# Substitutions in a minibinder against a Bacteroidota bacteriocin-protection protein

Target, a bacteriocin-protection protein from Bacteroidota: METKDGKQAIYAKTRKDWRTWLSQNSQTEKSVWLILYHKKSDVQSVNLVEATEEALCFGWIDSLCKKRDAESYYLTFSHRNPKTSKWSKPNRERAERMIKENLMTEFGQKLIDIAKATGKWEPTDTEK

Starting minibinder, 64 residues: MTDKEAYDRIWDKIAYLGELIAEGKFTDEQLEEYRADIKEWFKDPEMAEQMLEILDAVAEFAYR

The two are predicted to dock like this:
């Protein structure tokens, strides 16, 4: 299948397809490139907002972006590191919406619980 | 500059920003510079908006 820099690259036509991949693979794979198509493209794909939301539900987070071609790009998703990761305000709000909408899974909730227990969830007086 | 040329240049900058974030060297000044570049370089406002959205997603990761 497609790879980029020796790591699997996958395409998800819809939010549901991406969530299915996460449900099957997020707890065994370390990371993946997700291929996203720009809004102008004739090719449909899960969009950036949807992809980020679903990844969070499974304890994954986005990071690197790389160009793929004129109509698409790669976005890295990988498991959030509970030991070092802090939760930004946007990500805390995203998690709360996913819980309220019943999209959060036990895997994402586990990372939230760890962050709360270790002082990485709530903002401190330190600069964010 | 054409939008094709702007697209390639911005992707080089986004890739570099990702490296800086990974090394703990990210600055808000660089982020604002890249926003200004996108707004200036792209003639198609829809494409500019898409690239700004991508840039913001990358920057969001920098806030640990």

In the starting model, binder helices 1 and 3 lay against target strands bearing Ser63, Cys65, Lys66, Lys67 and Tyr73. The site also included the target loop of His38, Lys39 and Lys40, and the target's helical residues Leu48 and Arg94.

Every structure, gain, loss and tie described here was computed, not measured. Each variant was built on and compared with the reference, the best design up to that point.

## Ile14Gln

Binder Ile14, in helix 1, only grazed target Cys65. With glutamine there, predicted affinity was lower. Gln14 made the same marginal contact, so the interface did not explain the loss. Isoleucine may have served the binder's own packing.

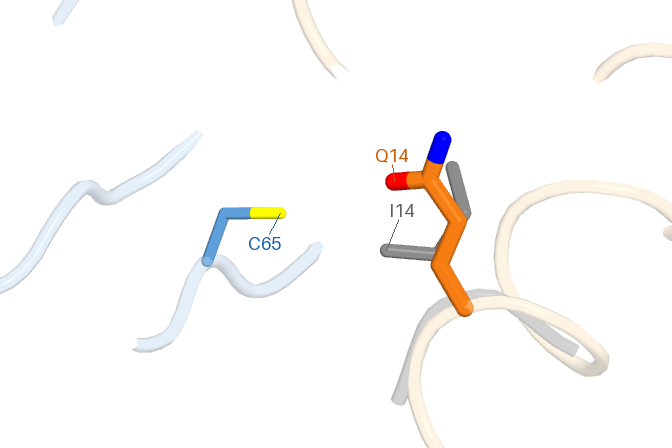
Ile14Gln beside target Cys65, with the old side chain in gray, the new one in orange and the target in blue. In every panel, a dashed line is a polar contact in that particular model; the discussion ignores those that don't recur across predictions.

## Ile54Ser

Binder Ile54, in helix 3, rested against target Cys65 and Tyr73. The serine variant scored far below the reference. It could not be placed reliably on the target, leaving its contacts unknown. A small polar side chain probably could not cover this hydrophobic patch.

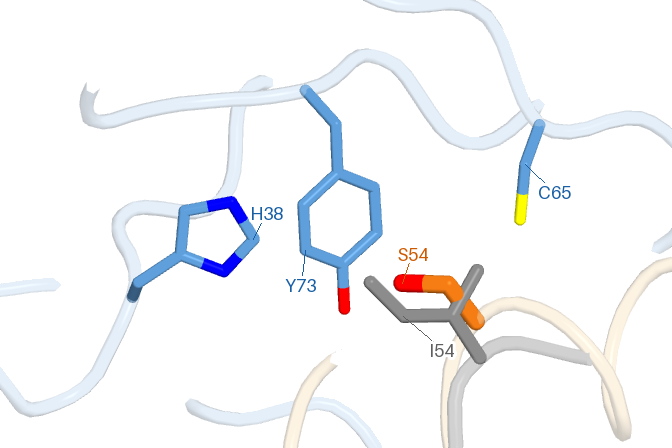
Ile54Ser with target His38, Cys65 and Tyr73.

## Gln50Thr

Binder Gln50, in helix 3, lay against target His38 and Lys39, hydrogen bonding to the histidine and to the lysine's backbone. Threonine was predicted to be neutral and was not retained. Thr50 still touched target His38 but made neither bond. Those bonds may have been worth little, or new contacts from binder Tyr7 and Phe61 may have compensated.

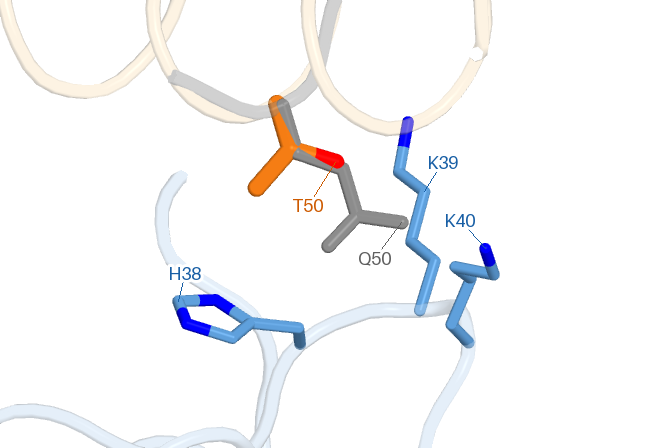
Gln50Thr with target His38, Lys39 and Lys40.

## Gln50Glu/Glu60Gln

This pair altered binder Gln50, at the target's His38 loop, and binder Glu60, which formed a salt bridge from helix 3 to target Arg94. Predicted binding was stronger, and the variant became the reference.

Glu50 kept the hydrogen bonds to target His38 and the Lys39 backbone, while Gln60 traded the salt bridge for contact with target Pro90. A negative charge plausibly suited a loop carrying two lysines, but neither substitution was tested alone.

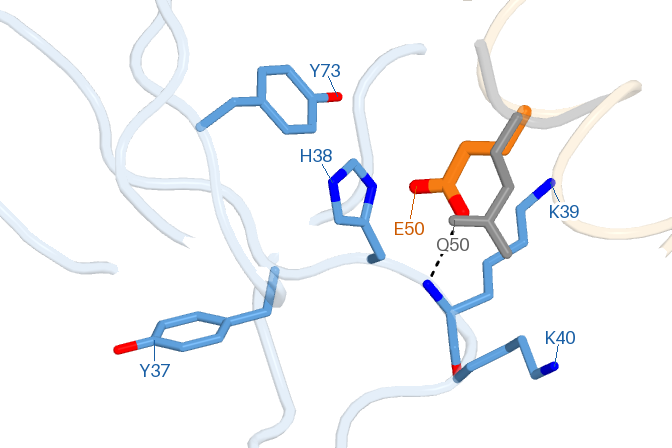
Gln50Glu with target Tyr37, His38, Lys39, Lys40 and Tyr73.

## Trp11Val/Met51Gln

Binder Trp11, in helix 1, spanned target Cys65, Lys66, Lys67 and Tyr73, whereas binder Met51, in helix 3, just brushed target His38. Replacing both was expected to reduce affinity sharply.

Val11 reached only target Lys67, and Gln51 stayed peripheral. Binder Tyr7 also lost its hold on target Asp69 and Ala70, while binder Glu19 gained a salt bridge to target Lys66. Removal of the broad indole ring was a likely cause, though Gln51 could have contributed.

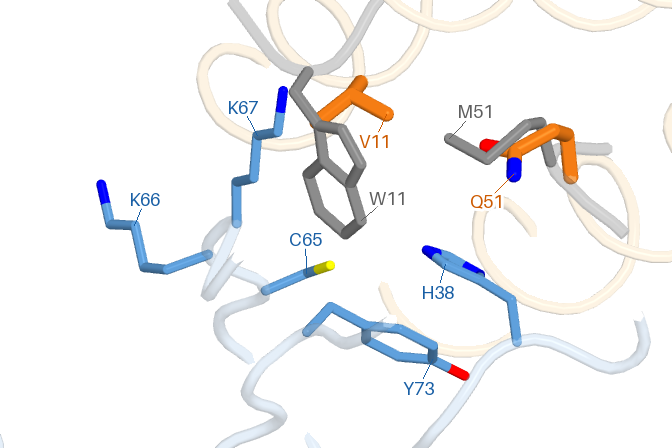
Trp11Val/Met51Gln with target His38, Cys65, Lys66, Lys67 and Tyr73.

## Ala15Glu

Binder Ala15, a helical turn beyond Trp11, had no lasting contact with the target. Glutamate was predicted to be beneficial and was carried forward. Glu15 lay against target Lys66 and hydrogen bonded to the backbone of target Lys67. The longer side chain may have helped by reaching toward this strand, although the result did not establish a need for negative charge.

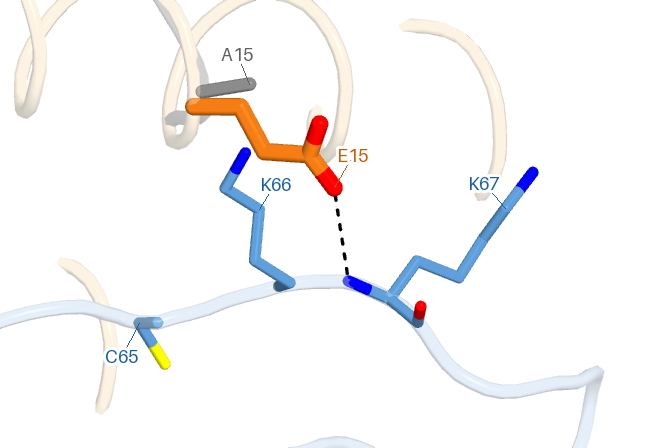
Ala15Glu with target Cys65, Lys66 and Lys67.

## Glu15Ala/Phe61Lys

Binder Glu15, at target Lys66 and Lys67, reverted to alanine. Binder Phe61, which covered target Asp62, Ser63 and Leu64 from helix 3, became lysine. The variant scored below the reference.

Ala15 lost the strand contacts. Lys61 formed a salt bridge to target Asp62 and still touched Ser63, but binder Arg64 lost its own bridge to that aspartate. Undoing the earlier gain at position 15 could have sufficed, so the lysine's share was uncertain.

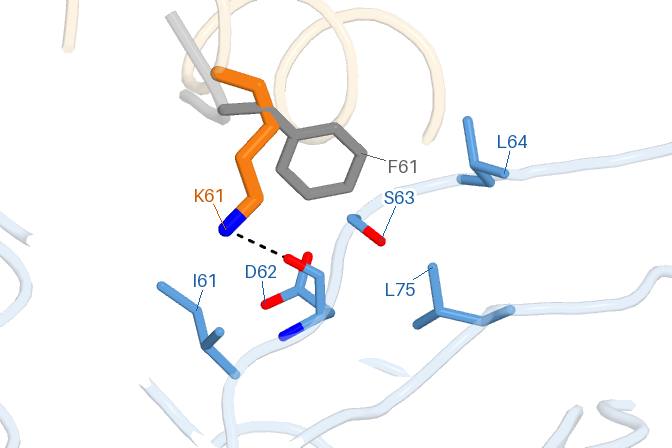
Phe61Lys with target Ile61, Asp62, Ser63, Leu64 and Leu75.

## Ala57His

Binder Ala57, in helix 3, touched only target Leu48. Predicted affinity was higher with histidine, and this variant became the reference. His57 kept that contact, extended to target Thr52 and Asp62, and hydrogen bonded to the aspartate. The imidazole probably filled space that alanine left open while giving the carboxylate a polar partner.

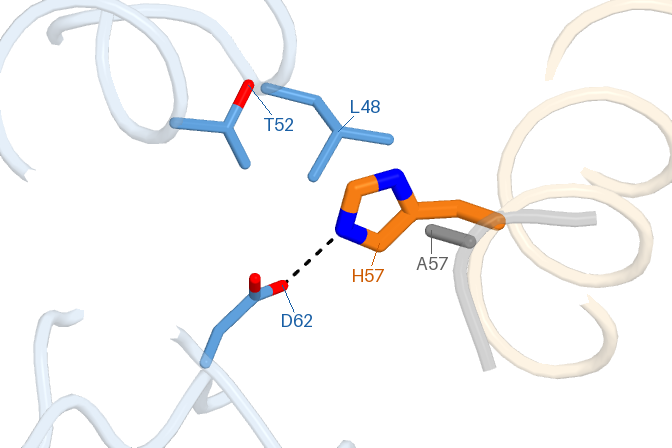
Ala57His with target Leu48, Thr52 and Asp62.

## Met51Ser/Phe61Arg

Binder Met51 skimmed target His38, and binder Phe61 lay along target Asp62 to Leu64. With serine and arginine in their places, predicted binding was weaker.

Ser51 had no persistent target contact. Arg61 touched target Ser63 and hydrogen bonded to the Asp62 backbone, but did not reach Leu64. Lost aromatic packing, poorer support within the binder at position 51, or both may have been responsible.

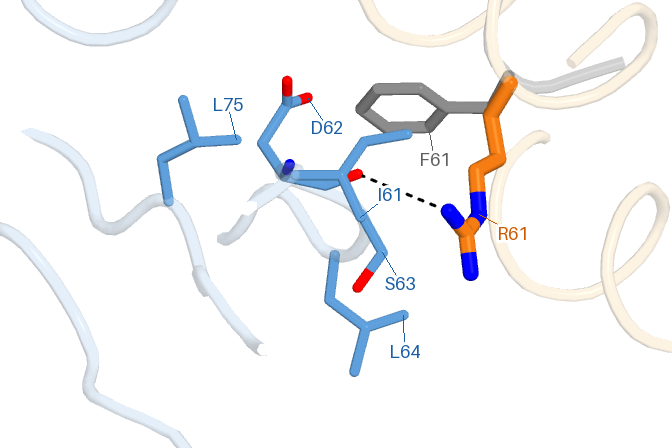
Phe61Arg with target Ile61, Asp62, Ser63, Leu64 and Leu75.

## Trp11Ser

Here binder Trp11, covering target Cys65 to Lys67 and Tyr73, was replaced alone. The substitution was predicted to be deleterious. Ser11 touched only target Lys67, while binder Asp12 and Glu15 gained salt bridges to target Lys67 and Lys66, respectively. These charge pairs apparently could not replace the surface buried by the ring.

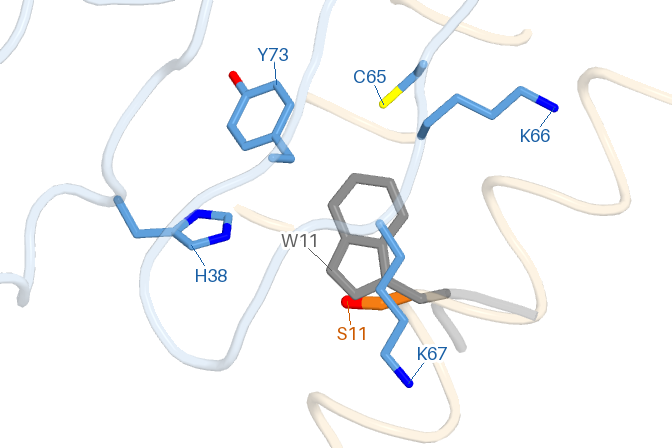
Trp11Ser with target His38, Cys65, Lys66, Lys67 and Tyr73.

## Glu15Tyr/Phe61Gln

Binder Glu15 and Phe61 met the same target strand, at Lys66 and Lys67 and at Asp62 to Leu64, respectively. The double variant scored about level with the reference, which stayed in place.

Tyr15 leaned on target Lys66 without the backbone bond. Gln61 hydrogen bonded to target Asp62, Asn91 and Arg94, and the backbone of binder Arg64 gained bonds to target Arg80 and Asn91. This polar network may have offset the loss of the phenyl ring.

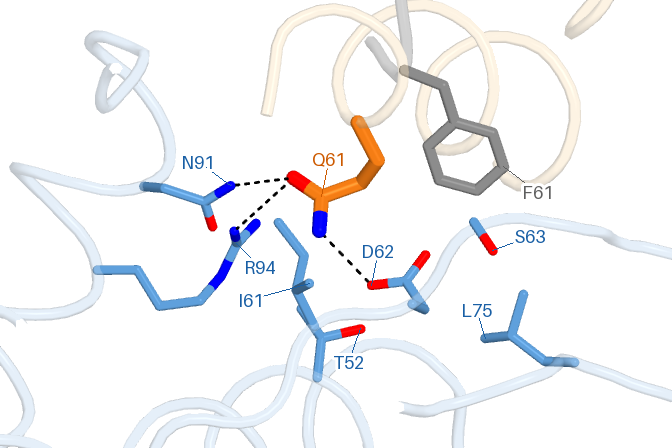
Phe61Gln with nearby target residues, including Asp62, Ser63, Asn91 and Arg94.

## Arg64Met

The binder's C-terminal Arg64 touched target Ile61 and held target Asp62 through a salt bridge and a bond to its backbone. Methionine left predicted affinity about unchanged and was not kept. Met64 settled against target Ile61, Asp62 and Ser63, suggesting either that packing replaced the polar bonds or that this terminus contributed little.

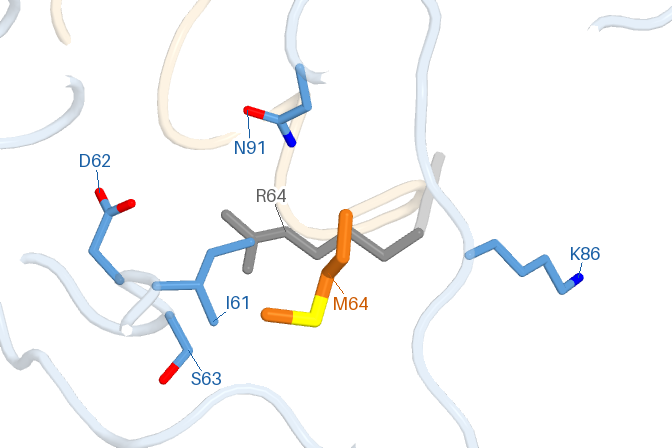
Arg64Met with target Ile61, Asp62, Ser63, Lys86 and Asn91.

## Glu15Arg/Glu53Gln

Two binder acids were replaced: Glu15, at target Lys66 and Lys67, and Glu53 in helix 3, which touched target Leu48 and formed a salt bridge with target Lys39. The pair was predicted to be neutral, and the reference stood.

Arg15 made no stable target contact, and Gln53 kept only target Leu48. The contacts did not explain the tie, which cautioned against treating either glutamate's interactions as essential.

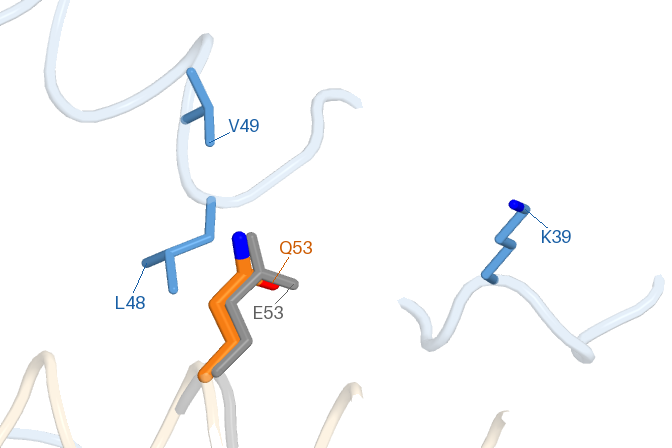
Glu53Gln with target Lys39, Leu48 and Val49.

## Glu53Phe/Tyr63Glu

Binder Glu53 engaged target Lys39 and Leu48, while binder Tyr63, at the end of helix 3, scarcely reached target Ser88. Predicted binding was similar after both substitutions, and neither was adopted.

Phe53 lay against target Leu48 and Val49, and Glu63 remained at the fringe, near target Lys86 and Ser88. Added hydrophobic contact may have balanced the lost salt bridge.

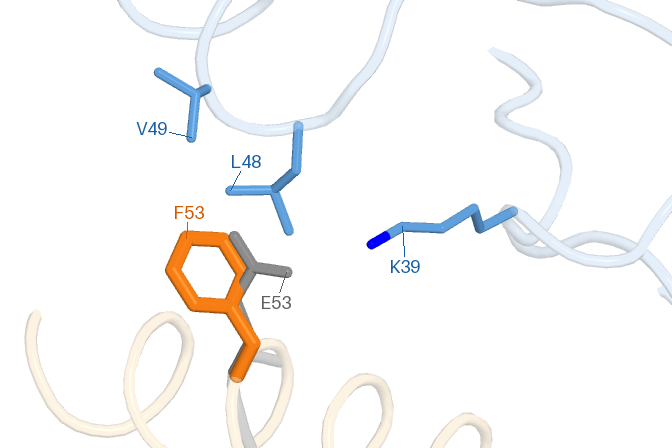
Glu53Phe with target Lys39, Leu48 and Val49.

## Trp11Leu/Glu15Phe

Binder Trp11 and Glu15 both contacted target Lys66 and Lys67, with the tryptophan also covering Cys65 and Tyr73. The variant's predicted affinity was much lower.

Phe15 took over the tryptophan's partners, leaving Leu11 in faint contact with target Ser72. Binder Tyr7 lost its hydrogen bonds to target His38 and the Asp69 backbone. Covering the patch from the next turn may have shifted helix 1 unfavorably.

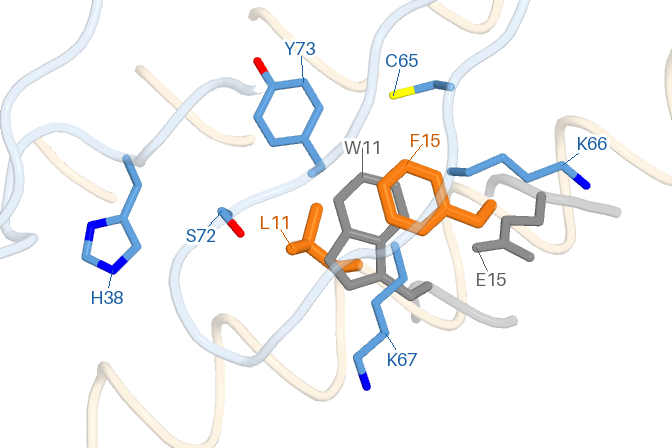
Trp11Leu/Glu15Phe with target His38, Cys65, Lys66, Lys67, Ser72 and Tyr73.

## Glu15Ala/Phe61Ala

Alanine replaced both binder Glu15, at target Lys66 and Lys67, and binder Phe61, at target Asp62 to Leu64. The change was expected to reduce affinity. Ala15 hardly met target Lys66, and Ala61 had no consistent partner. Methyl groups were probably too short to engage the strand, though the two effects could not be separated.

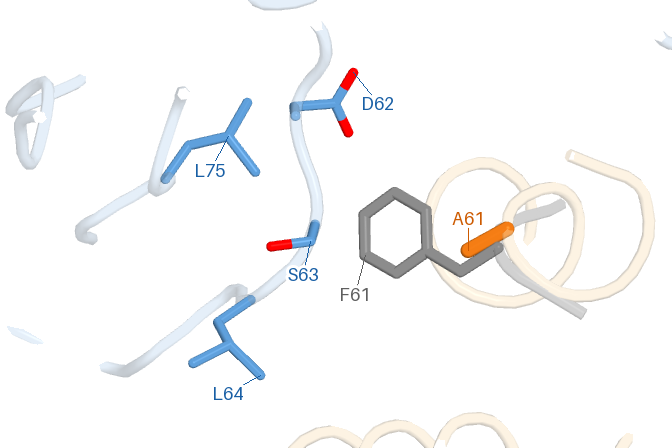
Phe61Ala with target Asp62, Ser63, Leu64 and Leu75.

## Phe61Pro

Binder Phe61, against target Asp62, Ser63 and Leu64, was changed on its own to proline. This variant scored below the reference.

Pro61 merely grazed target Ser88. Binder Tyr63 gained a hydrogen bond to target Asp62, but binder Glu53 and Arg64 lost contact with target Leu48 and Ile61, respectively. Proline lacks a backbone NH, so it may have distorted helix 3 as well as removing the aromatic contact.

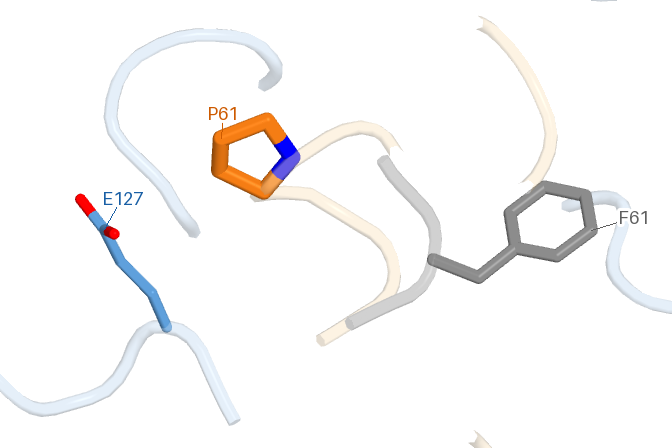
Phe61Pro, with the old binder superimposed on the new pose and target Glu127 drawn.

## Ala15Glu/Gln50Glu/Ala57His/Glu60Gln

Best design of the series: MTDKEAYDRIWDKIEYLGELIAEGKFTDEQLEEYRADIKEWFKDPEMAEEMLEILDHVAQFAYR

With these four substitutions, the design scored far above the starting sequence, and its interface was modelled with confidence.

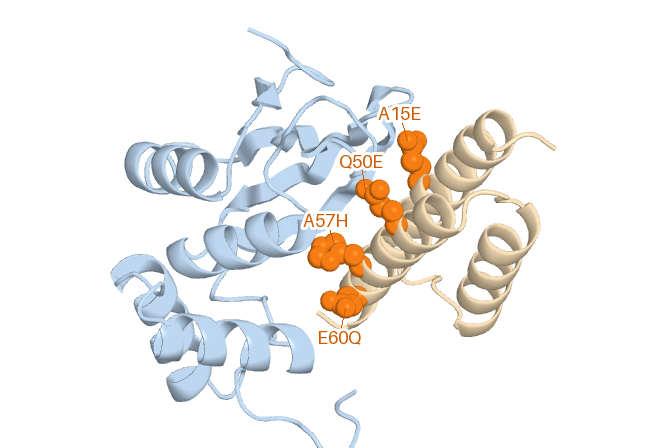
The whole final complex, with the target in pale blue, the binder in pale orange and side chains that differ from the start as orange spheres.

## What the predictions favored

The predictions favored a hydrophobic center, with binder Trp11, Ile54 and Val58 together covering target Cys65 and Tyr73. Single substitutions supported a large aromatic at position 11 and a nonpolar side chain at 54. Histidine was preferred to alanine at 57, where it reached target Leu48, Thr52 and Asp62.

Around that center, binder Tyr7 hydrogen bonded to target His38, and binder Asp8 and Asp44 paired with target Lys67 and Lys40, though none was varied. Binder Glu50 was favored jointly with Gln60. At position 15, glutamate scored above alanine, while the long side chains of tyrosine and arginine were tolerated in paired substitutions. Position 61 suited phenylalanine, or possibly a hydrogen-bonding glutamine. Binder positions 53, 63 and 64 appeared permissive.

The predictions argued against shrinking binder Trp11 or moving its aromatic role to position 15, and against serine at 54, glutamine at 14 and proline at 61. Lysine, arginine and alanine at 61 were also suspect, but appeared only alongside other changes. New salt bridges did not restore predicted affinity in any variant that had lost the tryptophan.